# Fitting a minibinder between the strands of a DUF11 domain

An exposed protein strand poses a double chemical problem. Its backbone needs hydrogen-bond partners to replace water, while the side chains around it need neighbours of suitable shape and polarity. Here the target is a DUF11 domain-containing protein from the Bacillus cereus group, and the binder has 69 residues.

Target sequence: VIVKEVDLTIADVGKTITYTISLSNLGNTKANNVIVTDIIPNGSTIVPNSIFIGGTLQQSADPSTGLQVGSIPSGGFTTIVFQISANGLPSPNPIQNSASLQYSFIADPNLPALVRNTASNIVTTQINTANIVATKLTSTNFADVGDVILYATILTNNGNISAANVTFTDIIPAGTLFIPNTVTINNVPVANANPATGISIGTI

Starting binder: MTQEEFLKLSKKEQQKVIQEKAKDPETRKEAFKMLIELDKKGELKSKRLVMFLLLKLGNEKRVEVSPNN

Predicted starting complex, target first:
């Protein structure tokens, strides 16, 4: 029997997430050549020096290519622990993950060993972050004296949680004059706002 | 008009020039198109369009205006 657990069902980007895989041999024969494979979610990395089998650190192991557990006697139990960290919002989010188990056993000593394959339950972790990205646009690449230039900045929250108290600031180019009372946010005028000193955007 | 000409105007006349330039529908048209596009995609909740206007002053015929950041 293979059971997977996760310590966090919700985690901020960059937080360490711990997986525990419990292996129990409930059969009446020894399980041999026990291999646990765990495909790490895209956009996540293994935390260095975090992989333990039966409490013993595995320095060269990779869950995605197979962890060598060895043998589990009848009625035996062991654990695998390792940690990951998400580098950004995963796709899909929440992260869904399970482990695969392969082992062999001898039912008849006069015959070749039998191989079994099974999988753990699925565990999930939702990854949360806010991430504000600014894309700036101008109405022209070149302006003659007397021209009116439109500056537009699209602020995008590429995260999955809101960002509070967002403030926008922009440098007024030399040779231009900011036209007072022309600031809009989503086409709604904002009186007395000045991009050079900061514009309160609020929550995105 | 040139920066020198603009600066020679009275404050009242300066305000009038700025107000007339800021009311130009073509200048604001691109921002409105962006909002319509965001609304069509259902993206307004995660986006803010911050817009403002500048008046080009100076004695130079042309100055490159580039986005920052």
């Amino acid at each position: 029997v293979i059971v997977k657990e996760v310590d966090l069902t919700i985690a901020d980007v960059g937080k360490t997430i711990t997986y525990t895989i419990s292996l129990s041999n409930l059969g009446n024969t020894k399980a041999n050549n026990v291999i646990v494979t765990d495909i790490i979610p895209n956009g996540s990395t293994i935390v260095p020096n975090s992989i333990f089998i039966g409490g013993t650190l595995q320095q060269s192991a990779d869950p995605s290519t197979g962890l060598q557990v060895g043998s589990i006697p009848s009625g035996g139990f062991t654990t695998i622990v390792f940690q990951i960290s998400a580098n950004g919002l995963p796709s899909p989010n929440p992260i869904q993950n399970s482990a695969s188990l392969q082992y062999s056993f001898i039912a008849d000593p006069n015959l070749p060993a039998l191989v079994r394959n099974t999988a753990s339950n699925i565990v999930t972790t939702q990854i949360n972050t806010a991430n504000i990205v600014a894309t700036k646009l101008t109405s022209t690449n070149f302006a003659d004296v007397g021209d009116v230039i439109l500056y537009a900045t699209i602020l995008t929250n590429n995260g999955n949680i809101s960002a509070a108290n967002v403030t926008f600031t922009d440098i007024i180019p030399a040779g231009t004059l900011f036209i007072p009372n022309t600031v809009t946010i989503n086409n709604v005028p904002v009186a007395n706002a000045n991009p050079a000193t900061g514009i309160s955007i609020g929550t995105i | 008009m040139t920066q020198e000409e603009f600066l020679k105007l009275s404050k009242k006349e300066q305000q009038k020039v700025i107000q007339e330039k800021a009311k130009d529908p073509e200048t604001r048209k691109e921002a409105f198109k962006m909002l319509i596009e965001l609304d069509k995609k259902g993206e307004l909740k995660s986006k803010r369009l911050v817009m403002f206007l500048l008046l080009k002053l100076g004695n130079e015929k042309r100055v490159e205006v580039s986005p920052n950041n």

All structures and binding outcomes here are computed predictions, untested by experiment. In the starting model, binder residues 47 to 55 form a strand that pairs with the target around Tyr151 on one side and around Ile179 and Thr184 on the other. The binder's helices and tail add contacts nearby. Each mutant is built on the best design so far, and only improvements carry forward.

Mutant 1. Against the target, Met34Phe is predicted to perform far worse than the starting design. Met34, in the binder's third helix, rests against target Leu137 and Ile154. A rigid ring may not fit where flexible methionine does, though the mutant yields no reliable bound structure to check.

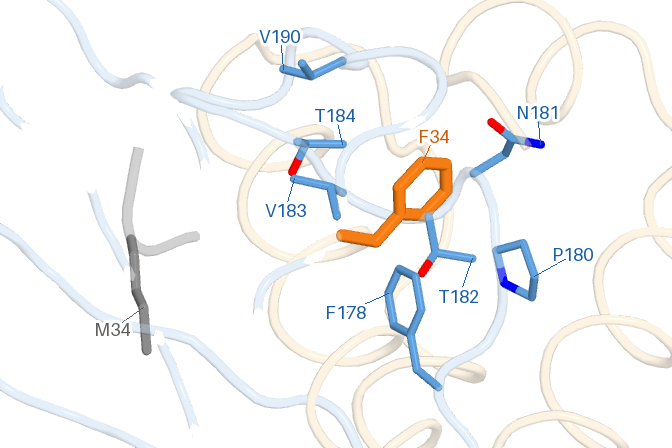
Met34Phe laid onto the earlier pose, with the old side chain gray, the new one orange and target residues, including Phe178, Thr182 and Thr184, blue. Each close-up shows one of several predicted models, with close polar atoms joined by dashes; the discussion ignores those that don't recur across predictions.

Mutant 2. Benchmarked against the starting design, Arg28Tyr+Phe52Lys ranks lower for predicted binding. Helical Arg28 only grazes target Thr182 and Thr184, whereas Phe52 on the strand nestles among target Tyr151, Ile172 and Phe178. The mutant cannot be placed with confidence, and this pair alone cannot show which change is responsible.

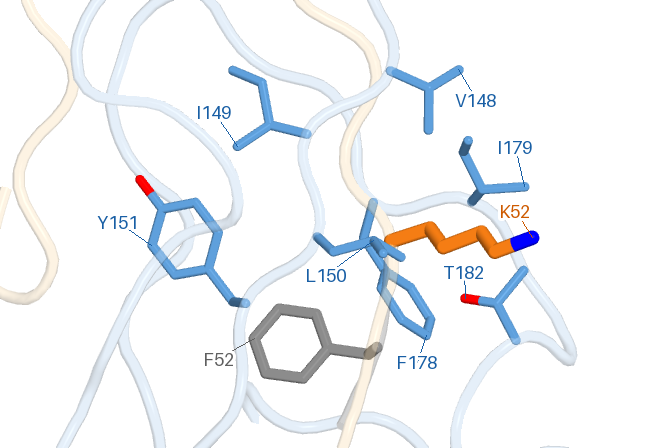
Phe52Lys with target residues including Leu150, Tyr151 and Phe178.

Mutant 3. Predicted binding after Phe52Lys alone is about the same. The pose shifts, and Lys52 lies against target Leu150 and Ala152 and hydrogen-bonds to Asn187, which may offset the lost aromatic packing. This implicates Arg28Tyr, alone or in combination, in the previous result. The starting design stays.

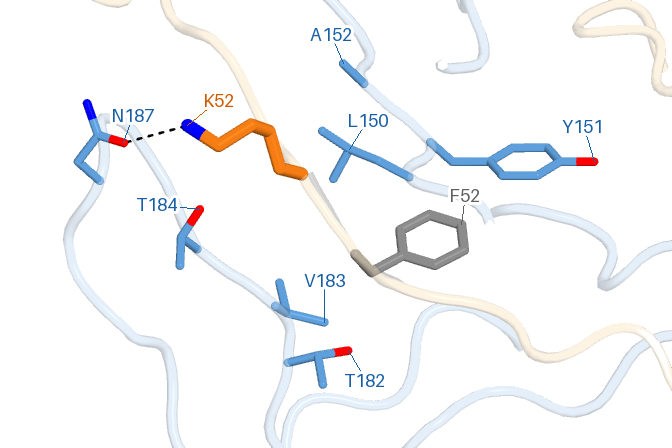
Phe52Lys with target Leu150, Ala152, Thr184 and Asn187.

Mutant 4. Met51Arg+Lys56Glu is worth a look, because it sharply impairs modelled binding. Met51 on the strand touches target Leu150, and Lys56 in the following loop lies beside target Asp144. No dependable pose emerges. Charge at a greasy contact could be the trouble, as could one acid approaching another.

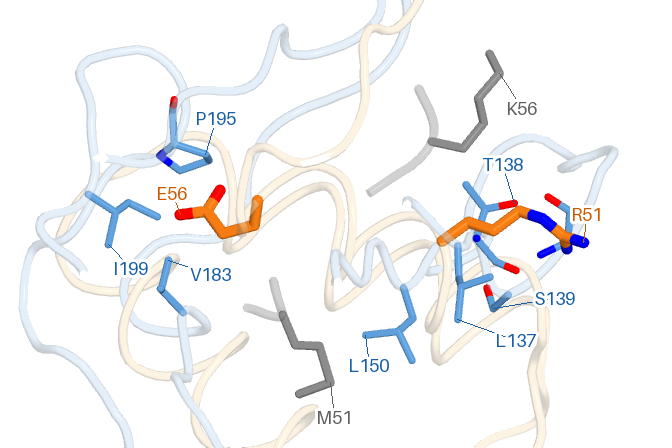
Met51Arg+Lys56Glu laid onto the earlier pose, with target Leu137, Ser139, Leu150 and Val183.

Mutant 5. The Ile18Thr change is roughly neutral for predicted binding and is not kept. Either side chain reaches from the second helix to target Ile179, so this contact seems to tolerate a smaller, more polar residue.

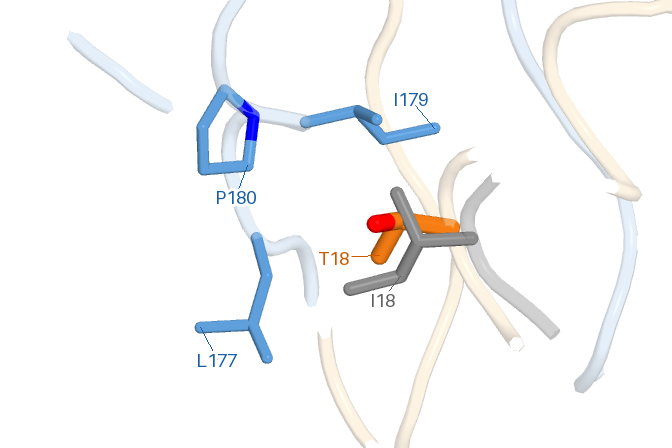
Ile18Thr with target Leu177, Ile179 and Pro180.

Mutant 6. With Lys47Leu+Arg62Lys, binding is expected to be greatly improved. On the strand, Leu47 keeps lysine's packing against target Ile154 and Thr156, loses the hydrogen bond to Thr156 and gains one from its backbone to Asn186. In the tail, Lys62 gives up arginine's salt bridge to target Asp144 and finds no lasting partner. Leucine plausibly suits its partly hydrophobic surroundings, but neither change is tested alone. Both carry forward.

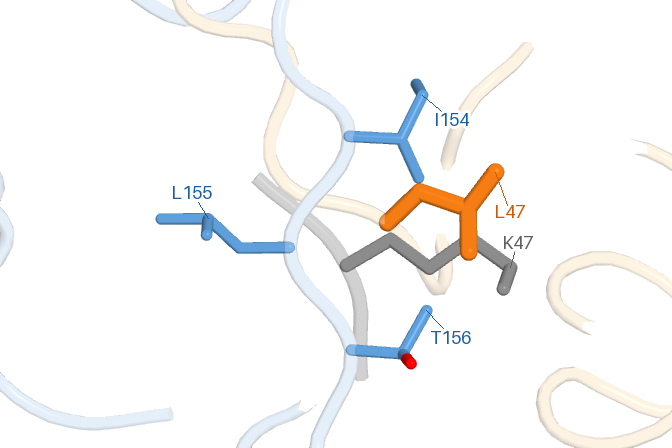
Lys47Leu with target Ile154, Leu155 and Thr156.

Mutant 7. Against the target, Val50Ala is predicted to perform far worse than the best design so far. Val50, in mid-strand, pairs with the backbone of target Thr153 and leans on Phe168. Alanine has less hydrophobic surface and favors strands less, which may be why no convincing complex forms.

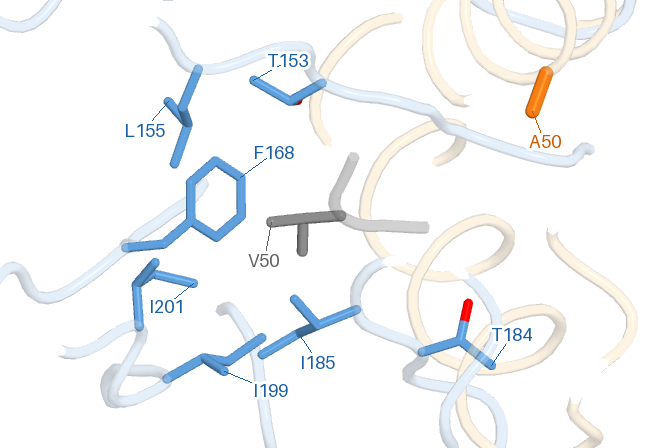
Val50Ala laid onto the earlier pose, with target Thr153, Phe168 and Ile185.

Mutant 8. Benchmarked against the best design so far, Ala22Trp ranks lower for computed binding. Ala22, in the second helix, hardly reaches the target. Tryptophan does reach target Leu137, but binder Lys11 loses its hydrogen bond to the backbone of target Asn157, suggesting that the bulk nudges the helix.

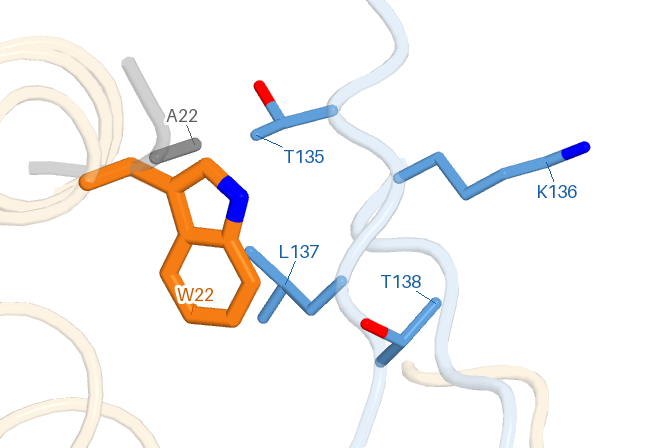
Ala22Trp with target Thr135, Lys136, Leu137 and Thr138.

Mutant 9. Predicted binding after Asp39Thr is weaker. Asp39, in the third helix, sits against target Asn186, while threonine hydrogen-bonds to Asn187 instead. Binder Leu44 and Lys11 lose their bonds to target Asn186 and Asn157, respectively, which may outweigh the gain.

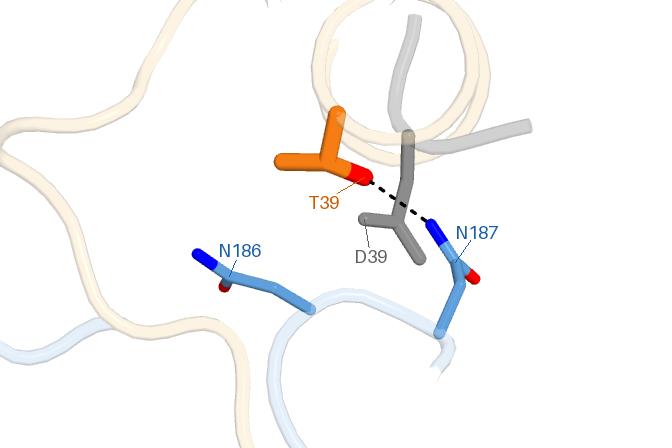
Asp39Thr with target Asn186 and Asn187.

Mutant 10. Gln15Phe+Ile36Phe deserves a look, because it severely impairs modelled binding. Gln15, in the second helix, hydrogen-bonds to target Thr135 and the Val133 backbone. Phenylalanine cannot make these bonds and settles against target Ile154 and Thr156. Position 36, in the third helix, stays marginal to the interface. The lost polar contacts are a plausible cause, though the two changes are not separated.

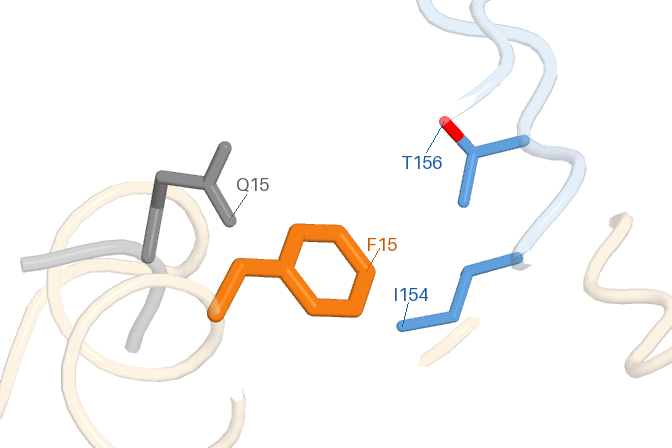
Gln15Phe with target Ile154 and Thr156, the old binder laid onto the new pose.

Mutant 11. The Phe32Tyr+Asp39Glu pair badly hurts predicted binding. Phe32, in the third helix, covers a patch including target Leu137, Leu150 and Ala152, and of these three, tyrosine retains only Leu150. Glu39 adds a bond to the target's Asn187 backbone, but binder Leu44 loses its bond to target Asn186. Either the added hydroxyl or the longer acid could disturb the fit.

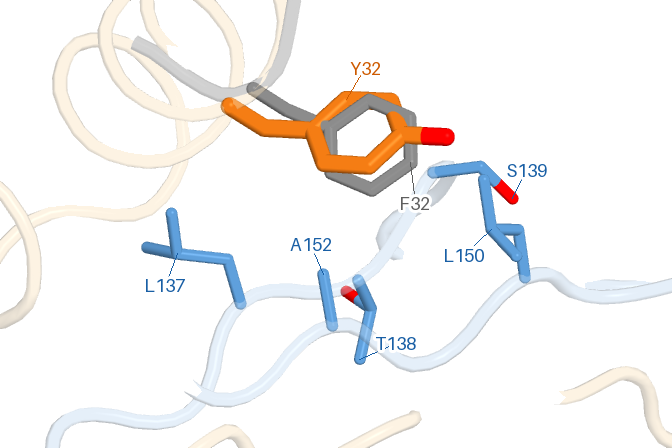
Phe32Tyr with target Leu137, Ser139, Leu150 and Ala152.

Mutant 12. With Arg48Val, binding is expected to be improved. Arg48 pairs with target Leu155 and stretches toward Ile201 and Ile204, whereas Val48 pairs with Asn186 and touches Ile154. The binder strand slips by one residue, so Leu47 now pairs with target Leu155, Leu49 meets target Phe168, and Met51 takes over from Phe52 beside target Tyr151. Compact, strand-friendly valine may favor this alignment, or register. The change carries forward.

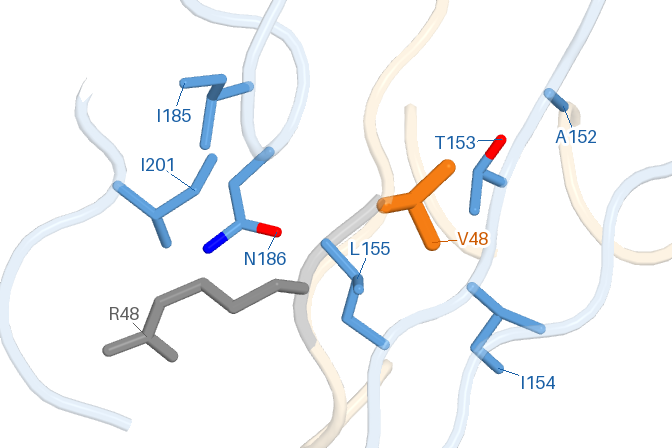
Arg48Val with target Ile154, Leu155, Asn186 and Ile201.

Mutant 13. Against the target, Val48Tyr is predicted to perform far worse than the best design so far. Tyr48 returns to arginine's partners, target Leu155 and Ile204, and binder Gln15 loses its bonds to target Val133, Thr135 and Ile154. Large side chains here seem to favor the earlier register.

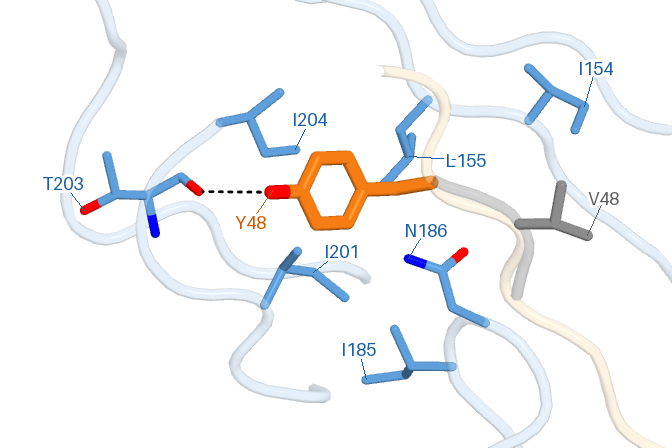
Val48Tyr with target Ile154, Leu155, Asn186 and Ile204.

Mutant 14. Benchmarked against the best design so far, Lys61Asn ranks about equally for computed binding and is not kept. Both loop residues merely brush target Ala143, Asp144 and Val145, so there is probably little to gain or lose.

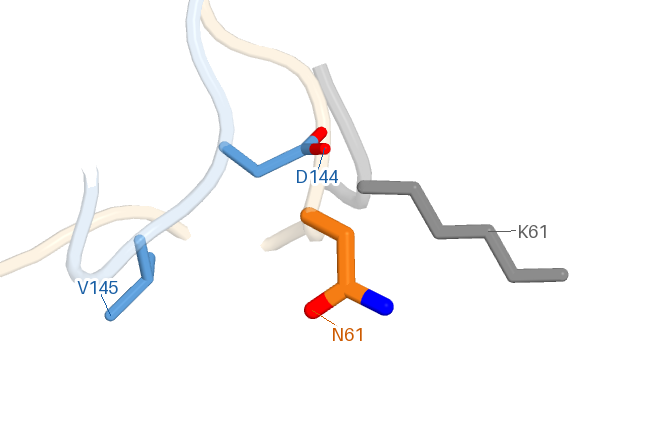
Lys61Asn with target Asp144 and Val145.

Mutant 15. Predicted binding after Ala22Leu+Val50Leu is weaker. Leu22 gains contact with target Thr135, Leu137 and Ile154. The pose shifts, and position 50 leaves target Ala152 and Thr184 for Thr153 and Phe168, as in the earlier register. Binder Gln15 also lets go of target Val133. The rearrangement may cost more than the new packing repays, and either change could drive it.

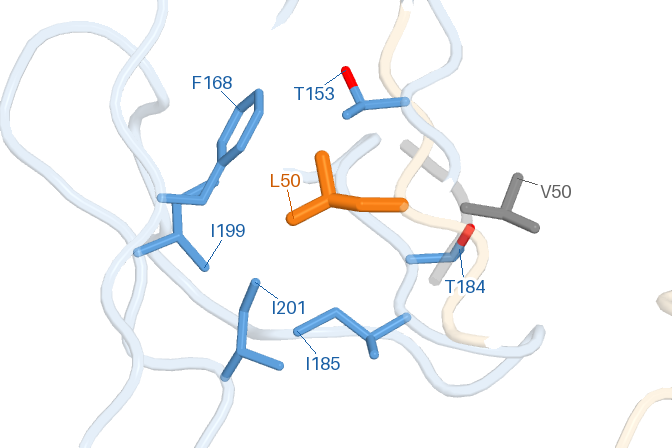
Val50Leu with target Thr153, Phe168, Ile185 and Ile199, the old binder laid onto the new pose.

Mutant 16. Phe32Trp+Asp39Tyr merits a look, because it greatly impairs modelled binding. Trp32 keeps the hydrophobic contacts but loses target Thr138 and Ser139, while Tyr39 bonds to the backbone of target Asn186 instead of Asn187. Binder Val48 displaces Leu47 as the partner of target Leu155, suggesting that extra bulk on the helix can move the strand too.

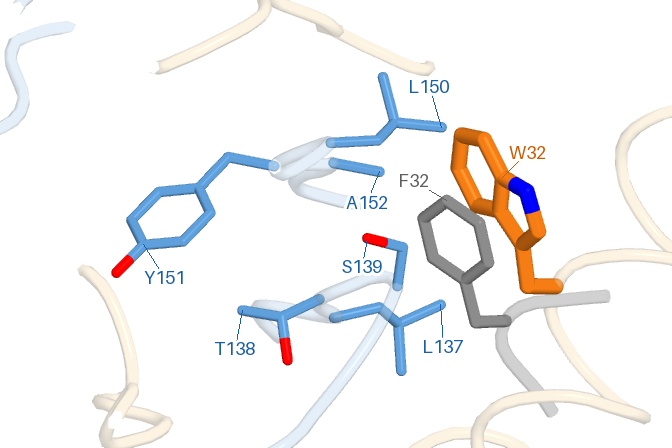
Phe32Trp with target Leu137, Thr138, Ser139, Leu150 and Ala152.

Mutant 17. The Glu26Asp change is about neutral for predicted binding and is not kept. Near the start of the third helix, either acid only skims target Asn141, so shortening it probably matters little.

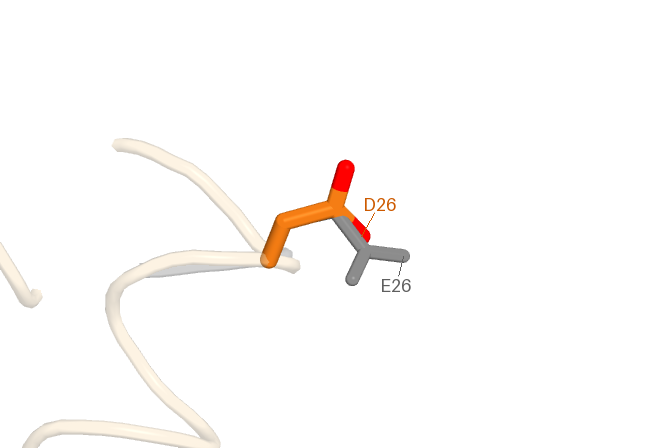
Glu26Asp, with no target residue close enough to be drawn.

Mutant 18. With Gln19Glu+Leu47Lys, binding is expected to be severely compromised. In the second helix, Glu19 loosens glutamine's contact with target Thr135. Lys47 abandons leucine's place among target Leu155, Ile185 and Ile201 for Ile154 and Thr156, and binder Val48 again pairs with target Leu155. A charge would suit that hydrophobic cluster poorly, although Glu19 may share the blame.

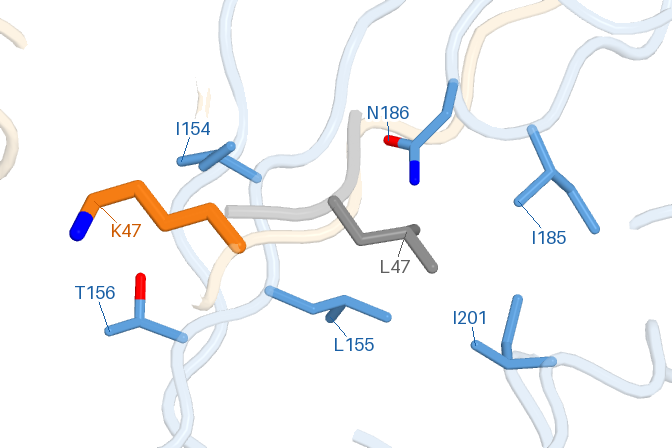
Leu47Lys with target Ile154, Leu155, Thr156, Ile185 and Ile201.

The best design overall is mutant 12, which carries Lys47Leu+Arg48Val+Arg62Lys. Its modelled interface is confident, and it is predicted to bind far better than the start.

Final binder: MTQEEFLKLSKKEQQKVIQEKAKDPETRKEAFKMLIELDKKGELKSLVLVMFLLLKLGNEKKVEVSPNN

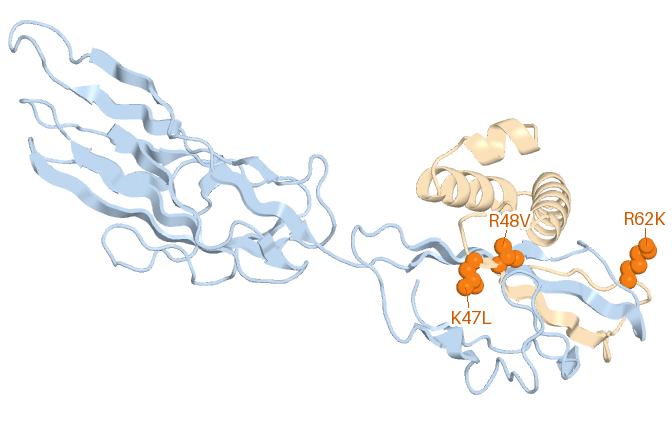
The whole final complex, with the target pale blue, the binder pale orange and the side chains that differ from the start as orange spheres.

For this target, the predictions favor a hydrophobic binder strand from position 47 to 55, with backbone hydrogen bonds along both edges. Leu47, Leu49, Met51 and Leu53 face a greasy run that includes target Ile201, Phe168, Tyr151 and Ile172. Valines at 48 and 50 suit this register. Around the strand, the favored binder has a hydrogen-bonding Gln15 near target Thr135, an aromatic Phe32 over target Leu137 and Leu150, a short Asp39 beside target Asn186, and a small residue at 22. In the tail, Val65 adds packing against target Ile149 and Tyr151. Peripheral positions 26 and 61 tolerate the changes tried, and the salt bridge from 62 appears dispensable.

The predictions argue against large side chains at binder positions 22 and 48, phenylalanine at 34, threonine at 39 and alanine at 50. Paired changes also cast doubt on a charge at 47 or 51, a nonpolar ring at 15 and a larger ring at 32. A new local contact is best judged by what happens to the strand's register and the hydrogen bonds around it.